Biochemist: A binder has to persuade a protein surface to give up its water, and this largely helical site mixes greasy side chains with polar and charged ones. What chemistry suits it?

The target is Protein SCO1/2 from Alphaproteobacteria: MTQNLLLPPRFGLRAARICAAMLFTVTPAFGDHPGENLNQAMVGKEAAFEPIAAREVPEVKWTAPDGDTGSLDAMRGKITVLSFAPDACGSPCDAQQDQLSKTLAALNASAMREMVIFVTLRDTAPAVPAEQNWTAAQLSDVDRLGDTVNAFASVSARKDGAPMVHLLNREGAQVGIFHGSDFEPINLVLYINGLTHQRPHAEPGFWQRITGWFQ

The starting design is a 93-residue minibinder: GKPPLSDKQTSPGARDMLDMLQEAIDQGFSTDDVKFVVAIFAYLLSERTDLNNPDNAKLVNDLKDVQEGDFDTPQDVADAAEEVADDYIAAVS

Predicted structure:
């Protein structure tokens, strides 16, 4: 009676084949859903990351400083990194925008620049960002900015009031949130890259060793 | 703010980069994914080295050129990055 079976072992040795198929050395292979594997890996390495079960988001429209209008629906096909920075937010949003600037600079050093767009929505007309694939704009219905922020934040389990970075996949679905400004830009880069590629799962610790290279 | 890496720290770091690129190739990373790993290293080096030093600036810029280049295979990317790393190590040794 030395076996620790996870299922009721009514037949003990006879259930070994089914329980053996559930051996813990094989259970990591059940990560056959690439999006779930990406989110699970990021949970393990970035405290600011919150996985979101893929969901549709409300349509959002904006006016860029040049007068052109845009919308989230028009961004489908790219990974959209959405943030809200109302004037009243102040320093916490400024710090988050600094981290986003570092993140996009790294992405734009590669072919990723064609696959991603950053969108920052405010209640006032912003300065135009230096990056071509970063839109900073006023929400078209500025009186709804608070409701719009809440619509994206409503699925989050975190209620600390920190500003959020919302990750939308190529289909326009919300799939993750990076909270605040203390996240490592490299982790957001790796997450965004994971959303754009179907690639082999990296061995455990590979991405941690890259980020640890500079520690 | 951490202090910039010295040449004595950056040279072994460039070798570690090459080892990580080979590890990525061994795991079946595509050409574009290996280029992305090079892009990550170029970014991290630009943050951690003194870019007023022309050897460091060259290293970073040459790695950016590798990540933007056209390559047939993942190994071709790693070979280009190795040439860049070897040139840096030779320049600072």
């Amino acid at each position: 009676m030395t076996q620790n079976l996870l299922l009721p072992p009514r037949f003990g040795l006879r259930a070994a084949r089914i329980c053996a198929a559930m051996l813990f050395t094989v259970t990591p292979a059940f990560g056959d859903h690439p999006g779930e594997n990406l989110n699970q890996a990021m949970v393990g390495k970035e405290a600011a990351f919150e996985p979101i079960a893929a969901r549709e988001v409300p349509e959002v429209k904006w006016t860029a400083p040049d007068g052109d209008t845009g919308s989230l629906d028009a961004m489908r096909g790219k990974i959209t990194v959405l943030s809200f920075a109302p004037d009243a937010c102040g320093s916490p949003c400024d710090a988050q925008q600094d981290q986003l600037s570092k993140t996009l600079a790294a992405l734009n050093a590669s072919a990723m620049r064609e696959m991603v767009i950053f969108v920052t929505l405010r209640d006032t007309a912003p300065a135009v960002p230096a990056e071509q694939n970063w839109t900073a704009a006023q929400l078209s219905d500025v009186d709804r900015l608070g409701d719009t922020v809440n619509a994206f934040a409503s699925v989050s389990a975190r209620k600390d009031g920190a500003p959020m970075v919302h990750l939308l996949n190529r289909e326009g679905a919300q799939v993750g949130i990076f909270h605040g400004s203390d996240f490592e830009p490299i982790n957001l880069v790796l997450y965004i890259n994971g959303l754009t590629h179907q690639r082999p799962h990296a061995e455990p610790g590979f991405w941690q060793r890259i980020t640890g290279w500079f520690q | 703010g951490k202090p910039p890496l010295s040449d004595k720290q950056t040279s072994p770091g460039a070798r570690d980069m090459l080892d990580m690129l080979q590890e990525a190739i061994d795991q079946g990373f595509s050409t574009d994914d290996v280029k992305f790993v090079v892009a990550i290293f170029a970014y991290l080096l630009s943050e951690r080295t003194d870019l007023n030093n022309p050897d460091n600036a060259k290293l970073v810029n040459d790695l950016k050129d590798v990540q933007e280049g056209d390559f047939d295979t993942p190994q071709d990317v790693a070979d280009a990055a190795e040439e860049v790393a070897d040139d840096y190590i030779a320049a600072v040794s």

Structural biologist: Every structure here is predicted, and every verdict on binding is computed from those models rather than measured. Each variant is made from the incumbent, the best design so far, and compared with it.

Biochemist: What does M to Q at position 20, in the binder's first helix, do?

Structural biologist: It underperforms in silico, so the start remains the incumbent. Neither design settles convincingly on the target, which leaves no contacts to explain the difference.

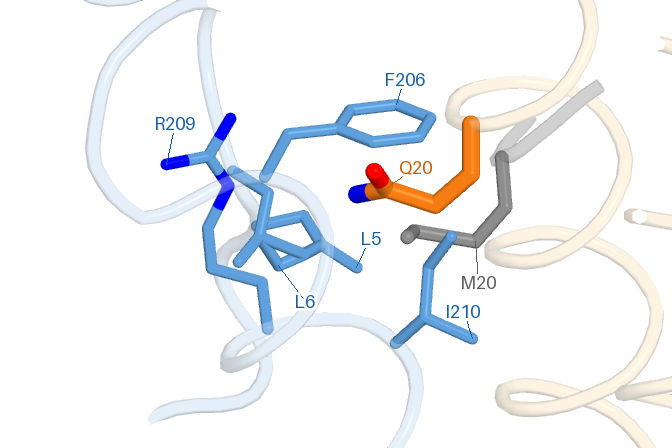
M to Q at position 20, with the old side chain gray, the new one orange, and target residues, including F206, R209 and I210, blue. In every panel, a dashed line is a polar contact in that particular model; a bond that most other predictions lack is treated as absent in the text.

Biochemist: And D to F at position 16, in the same helix?

Structural biologist: Computed binding goes up, and this becomes the incumbent. The binder now has a credible placement, with its F16 against target R209, I210 and W213. A phenyl ring probably suits those nonpolar surfaces, including the arginine's hydrocarbon stem, better than a carboxylate that is costly to dehydrate.

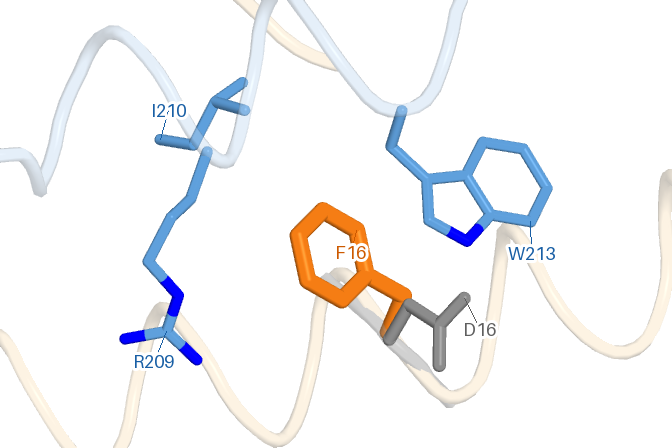
D to F at position 16, with target R209, I210 and W213.

Biochemist: Suppose F to Q at position 16 comes with Q to K at position 27.

Structural biologist: The modelled interface deteriorates sharply, and both replacements are dropped. In the incumbent, F16 covers its patch while Q27, farther along the first helix, hydrogen-bonds to the backbone of target E203. The variant cannot be placed reliably. Losing the ring is a plausible cause, but the lysine may contribute.

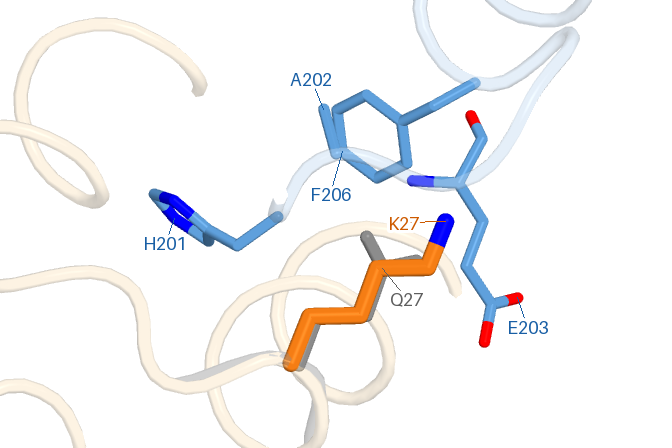
Q to K at position 27, laid onto the earlier design's pose, with target H201, A202, E203 and F206.

Biochemist: In the second helix, what about I to V at position 40 with Y to F at position 43?

Structural biologist: That pair is predicted to strengthen binding greatly, and both are carried forward. Binder V40 retains the isoleucine's contacts with target I186 and W207. Binder F43 keeps target A106 and I186 and adds P185. Elsewhere, binder F36 gains target L190, and binder L44 gains target I186. Trimming a carbon and a hydroxyl may let the helix seat more closely, though neither replacement can be credited alone.

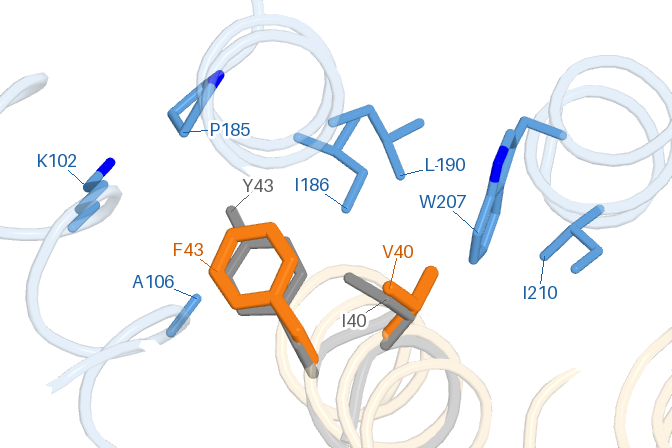
I to V at position 40 and Y to F at position 43, with target residues including A106, P185, I186 and W207.

Biochemist: How does F to L at position 41 compare?

Structural biologist: Computed binding goes down, so F41 stays. Either side chain reaches from the second helix to target I210 and F214, and binder F16 even gains contact with that F214. The contacts don't explain the loss; perhaps the ring fills the space better.

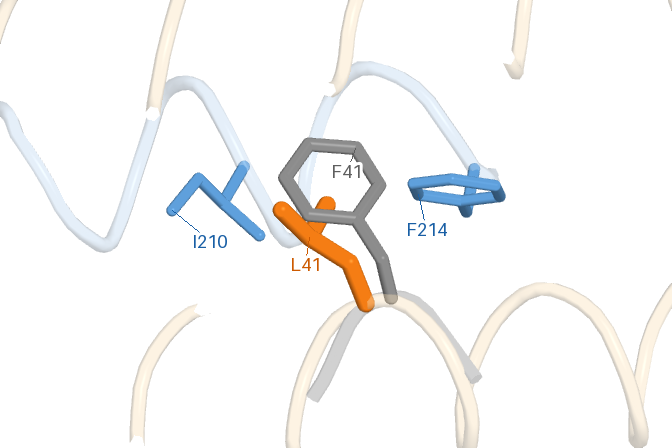
F to L at position 41, with the old binder laid onto the new pose beside target I210 and F214.

Biochemist: What happens with Q to A at position 67, in the third helix?

Structural biologist: The modelled interface improves, and A67 joins the incumbent. The glutamine rests against target A109, whereas alanine only grazes A109 and S110, and binder E68 now meets A109. A smaller side chain may let its neighbour approach.

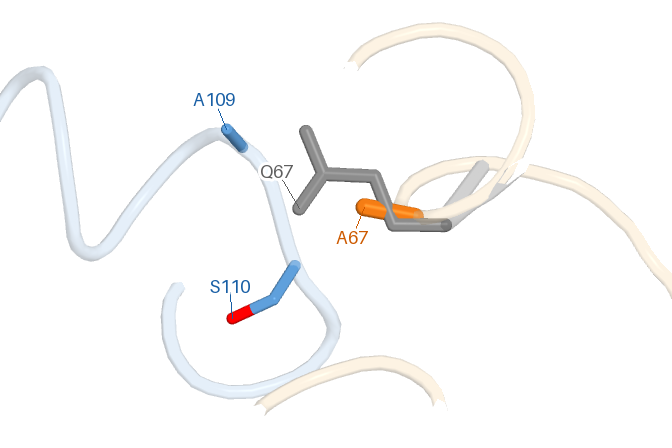
Q to A at position 67, with target A109 and S110.

Biochemist: And F to N at position 36, in the second helix?

Structural biologist: This is expected to be a much weaker binder, and the incumbent stands. Binder F36 nestles among target M112, V189, L190, N193 and W207, of which asparagine keeps only M112. The binder shifts, and its D33 loses a hydrogen bond to target H197. A short amide seems a poor filling for this mostly hydrophobic pocket.

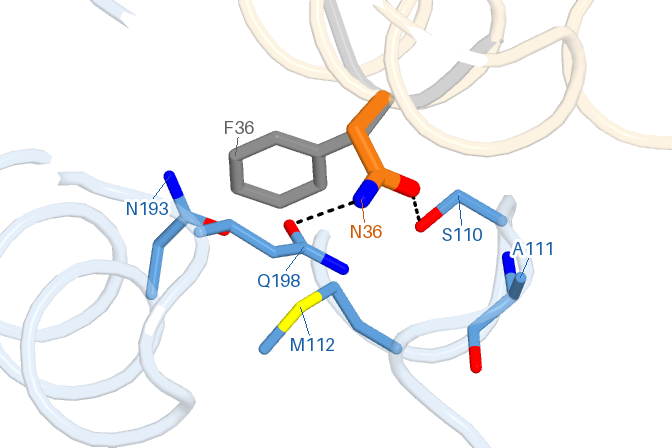
F to N at position 36, with the old binder laid onto the new pose near target S110, M112 and N193.

Biochemist: What about M to V at position 20 together with A to K at position 39?

Structural biologist: Computed binding falls steeply, so neither is kept. In the incumbent, M20 lies against target F206, R209 and I210, while A39, on the second helix, skims target A106, A109 and S110. The variant has no dependable bound arrangement. Valine has less reach and suits helices less well, and lysine may crowd a close approach; either could be responsible.

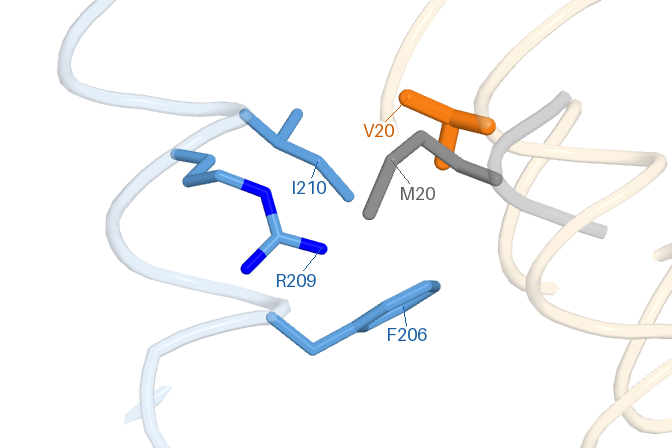
M to V at position 20, with target F206, R209 and I210.

Biochemist: Take P to E at position 12 with K to Q at position 35.

Structural biologist: The variant outperforms the incumbent in silico and takes its place. Binder position 12, in the first helix, only brushes target W213 before and after, and position 35, in the second, has no lasting target contact either way. So the contacts offer no explanation. Removing a helical proline or making the binder more negative might help.

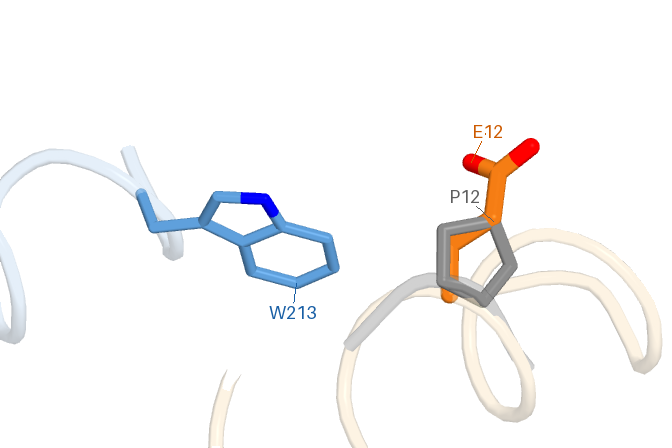
P to E at position 12, with target W213.

Biochemist: What does F to V at position 43 give?

Structural biologist: A large drop in computed binding, so F43 remains. Valine still meets target A106 and I186 but misses P185. Binder A39 also loses target A109, although binder E12 gains target W213. Being hydrophobic is apparently insufficient here without the ring's reach.

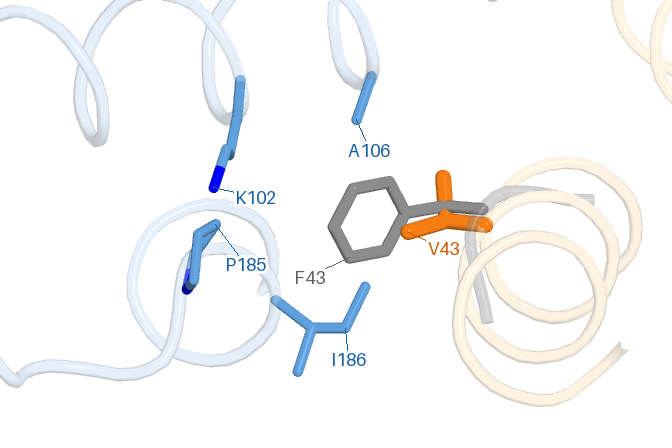
F to V at position 43, with target K102, A106, P185 and I186.

Biochemist: And Q to R at position 9, in the first helix, with F to W at position 29, in a loop?

Structural biologist: Predicted binding is about the same, and the incumbent holds. Arginine leans on target W213, which glutamine hardly reaches, and binder E12 gains it too. Tryptophan keeps target H201, A202 and F206 and adds W207, but binder Q27 loses its hydrogen bond to target E203. The gains and the loss may cancel.

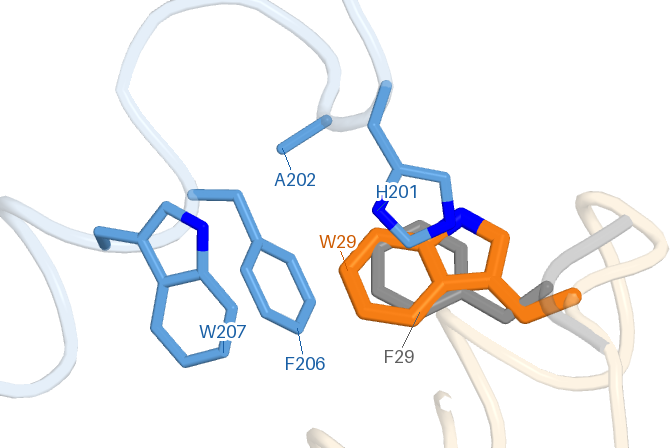
F to W at position 29, with target H201, A202, F206 and W207.

Biochemist: How about Q to L at position 9 with F to D at position 16?

Structural biologist: Together they are predicted to weaken binding, and both are set aside. Leucine engages target W213 and F214, but aspartate gives up target R209 and I210 and scarcely reaches W213. Binder S6, G13 and M17 gain contacts, while binder K2, L5 and M20 lose some. I infer that this rearrangement fails to make up for the ring, consistent with the other variants at position 16.

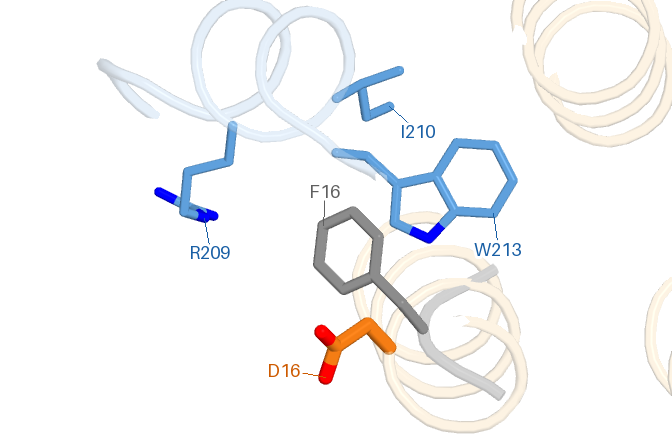
F to D at position 16, with target R209, I210 and W213.

Biochemist: What of N to D at position 56, in the third helix?

Structural biologist: Computed binding hardly moves, and N56 stays. Neither side chain has a steady partner on the target, which may be why the charge matters little. Binder L5 loses target F214 without evident cost.

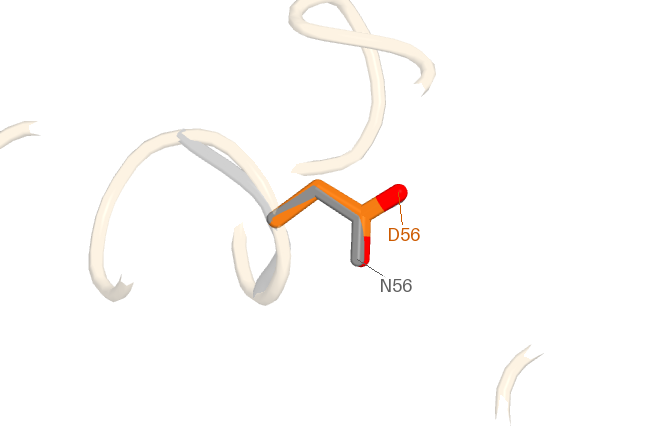
N to D at position 56, with the old binder laid onto the new pose.

Biochemist: And E to T at position 68, in that same helix?

Structural biologist: It comes out about level in silico, so E68 is retained. Both side chains touch target A109, although binder A39 loses that contact in the variant. The position does not appear to need a negative charge.

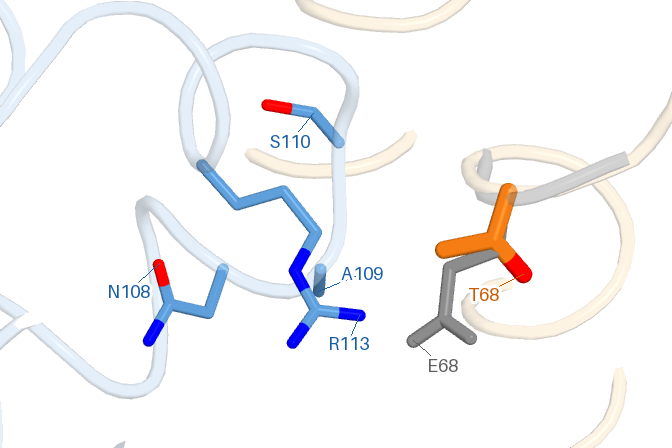
E to T at position 68, with target N108, A109, S110 and R113.

Biochemist: Suppose F to Q at position 36 is paired with F to Y at position 43.

Structural biologist: The modelled interface deteriorates badly, and both phenylalanines stay. Glutamine hydrogen-bonds to target S110 and touches N193 but abandons the pocket's hydrophobic residues. Tyrosine keeps target A106 and I186 but loses P185, and binder A39 loses target A109. Salt bridges appear from binder D33 to target R199 and from binder E68 to target R113. Such polar pairs compete with water and probably cannot repay the lost burial, though the two replacements' effects cannot be separated.

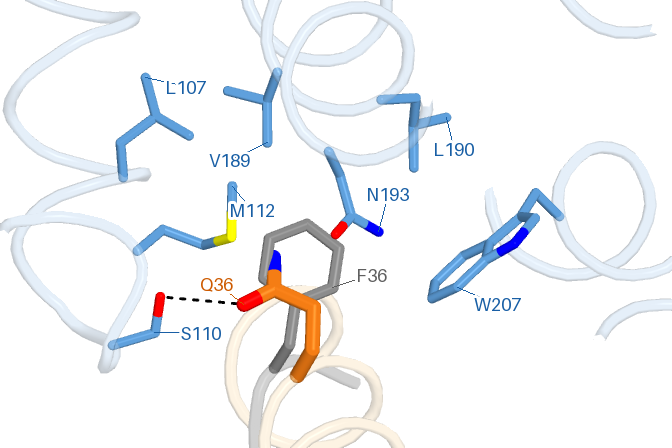
F to Q at position 36, with target residues including S110, M112, L190, N193 and W207.

Biochemist: What about L to F at position 44, in the second helix?

Structural biologist: It underperforms by a wide margin in silico, so L44 stays. Leucine contacts target I186 and F214, and the ring adds I210 and T211, while binder K2 gains a hydrogen bond to the backbone of target F214. However, binder L5 and R48 lose their packing against that residue, and binder A39 loses target A109. The extra bulk may prop the surrounding surfaces apart.

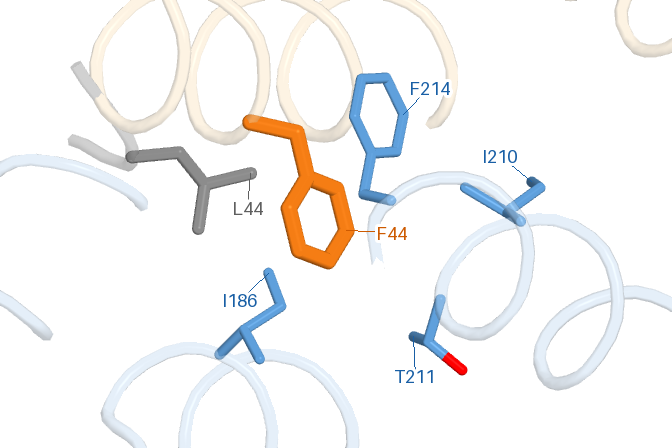
L to F at position 44, with target I186, I210, T211 and F214.

Biochemist: And K to R at position 2, in the binder's opening loop?

Structural biologist: Predicted binding is essentially unchanged, and K2 is kept. Both residues lie against target Q215. Arginine adds a hydrogen bond to the backbone of target F214, but near the ends of both chains that bond may be too exposed to count for much.

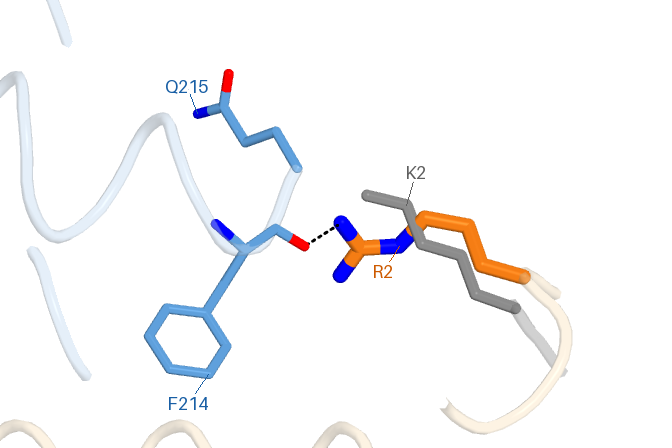
K to R at position 2, with target F214 and Q215.

Biochemist: Which design comes out best overall?

Structural biologist: The incumbent carrying E12, F16, Q35, V40, F43 and A67. It has a confidently modelled interface and is expected to be a far stronger binder than the start.

Its sequence is: GKPPLSDKQTSEGARFMLDMLQEAIDQGFSTDDVQFVVAVFAFLLSERTDLNNPDNAKLVNDLKDVAEGDFDTPQDVADAAEEVADDYIAAVS

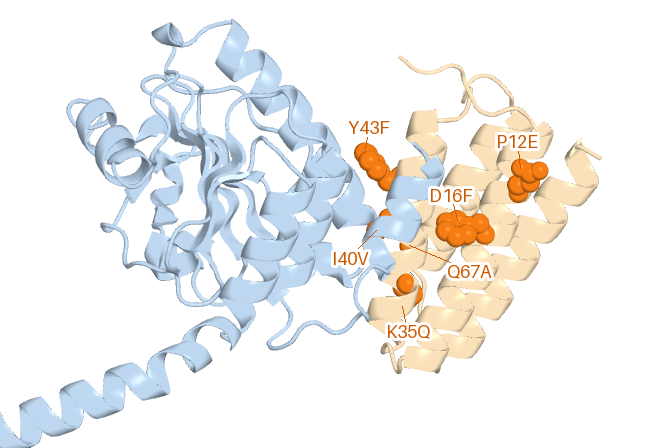
The whole final complex, with the target pale blue, the binder pale orange, and side chains that differ from the start as orange spheres.

Biochemist: So what does this target want from a binder?

Structural biologist: The predictions favor a closely fitted hydrophobic face built mainly from two helices. On the binder's first helix, they favor a phenyl ring at 16 against target R209, I210 and W213, with methionine beside it at 20. On the second, they favor phenylalanine at 36 for the pocket around target M112, L190 and W207, at 41 for target I210 and F214, and at 43 for target A106, P185 and I186. Among those rings, smaller aliphatic side chains appear to suit binder positions 40 and 44, and alanine suits 67 on the third helix.

Polar contacts border this face in the model. Binder E23 forms a salt bridge with target R209, and binder Q27 and R48 hydrogen-bond to the target backbone, though no variant isolates their value.

The predictions argue against swapping the anchoring rings for smaller or polar residues and against enlarging position 44, even when contacts are gained elsewhere. What they favor is nonpolar side chains sized to the space available.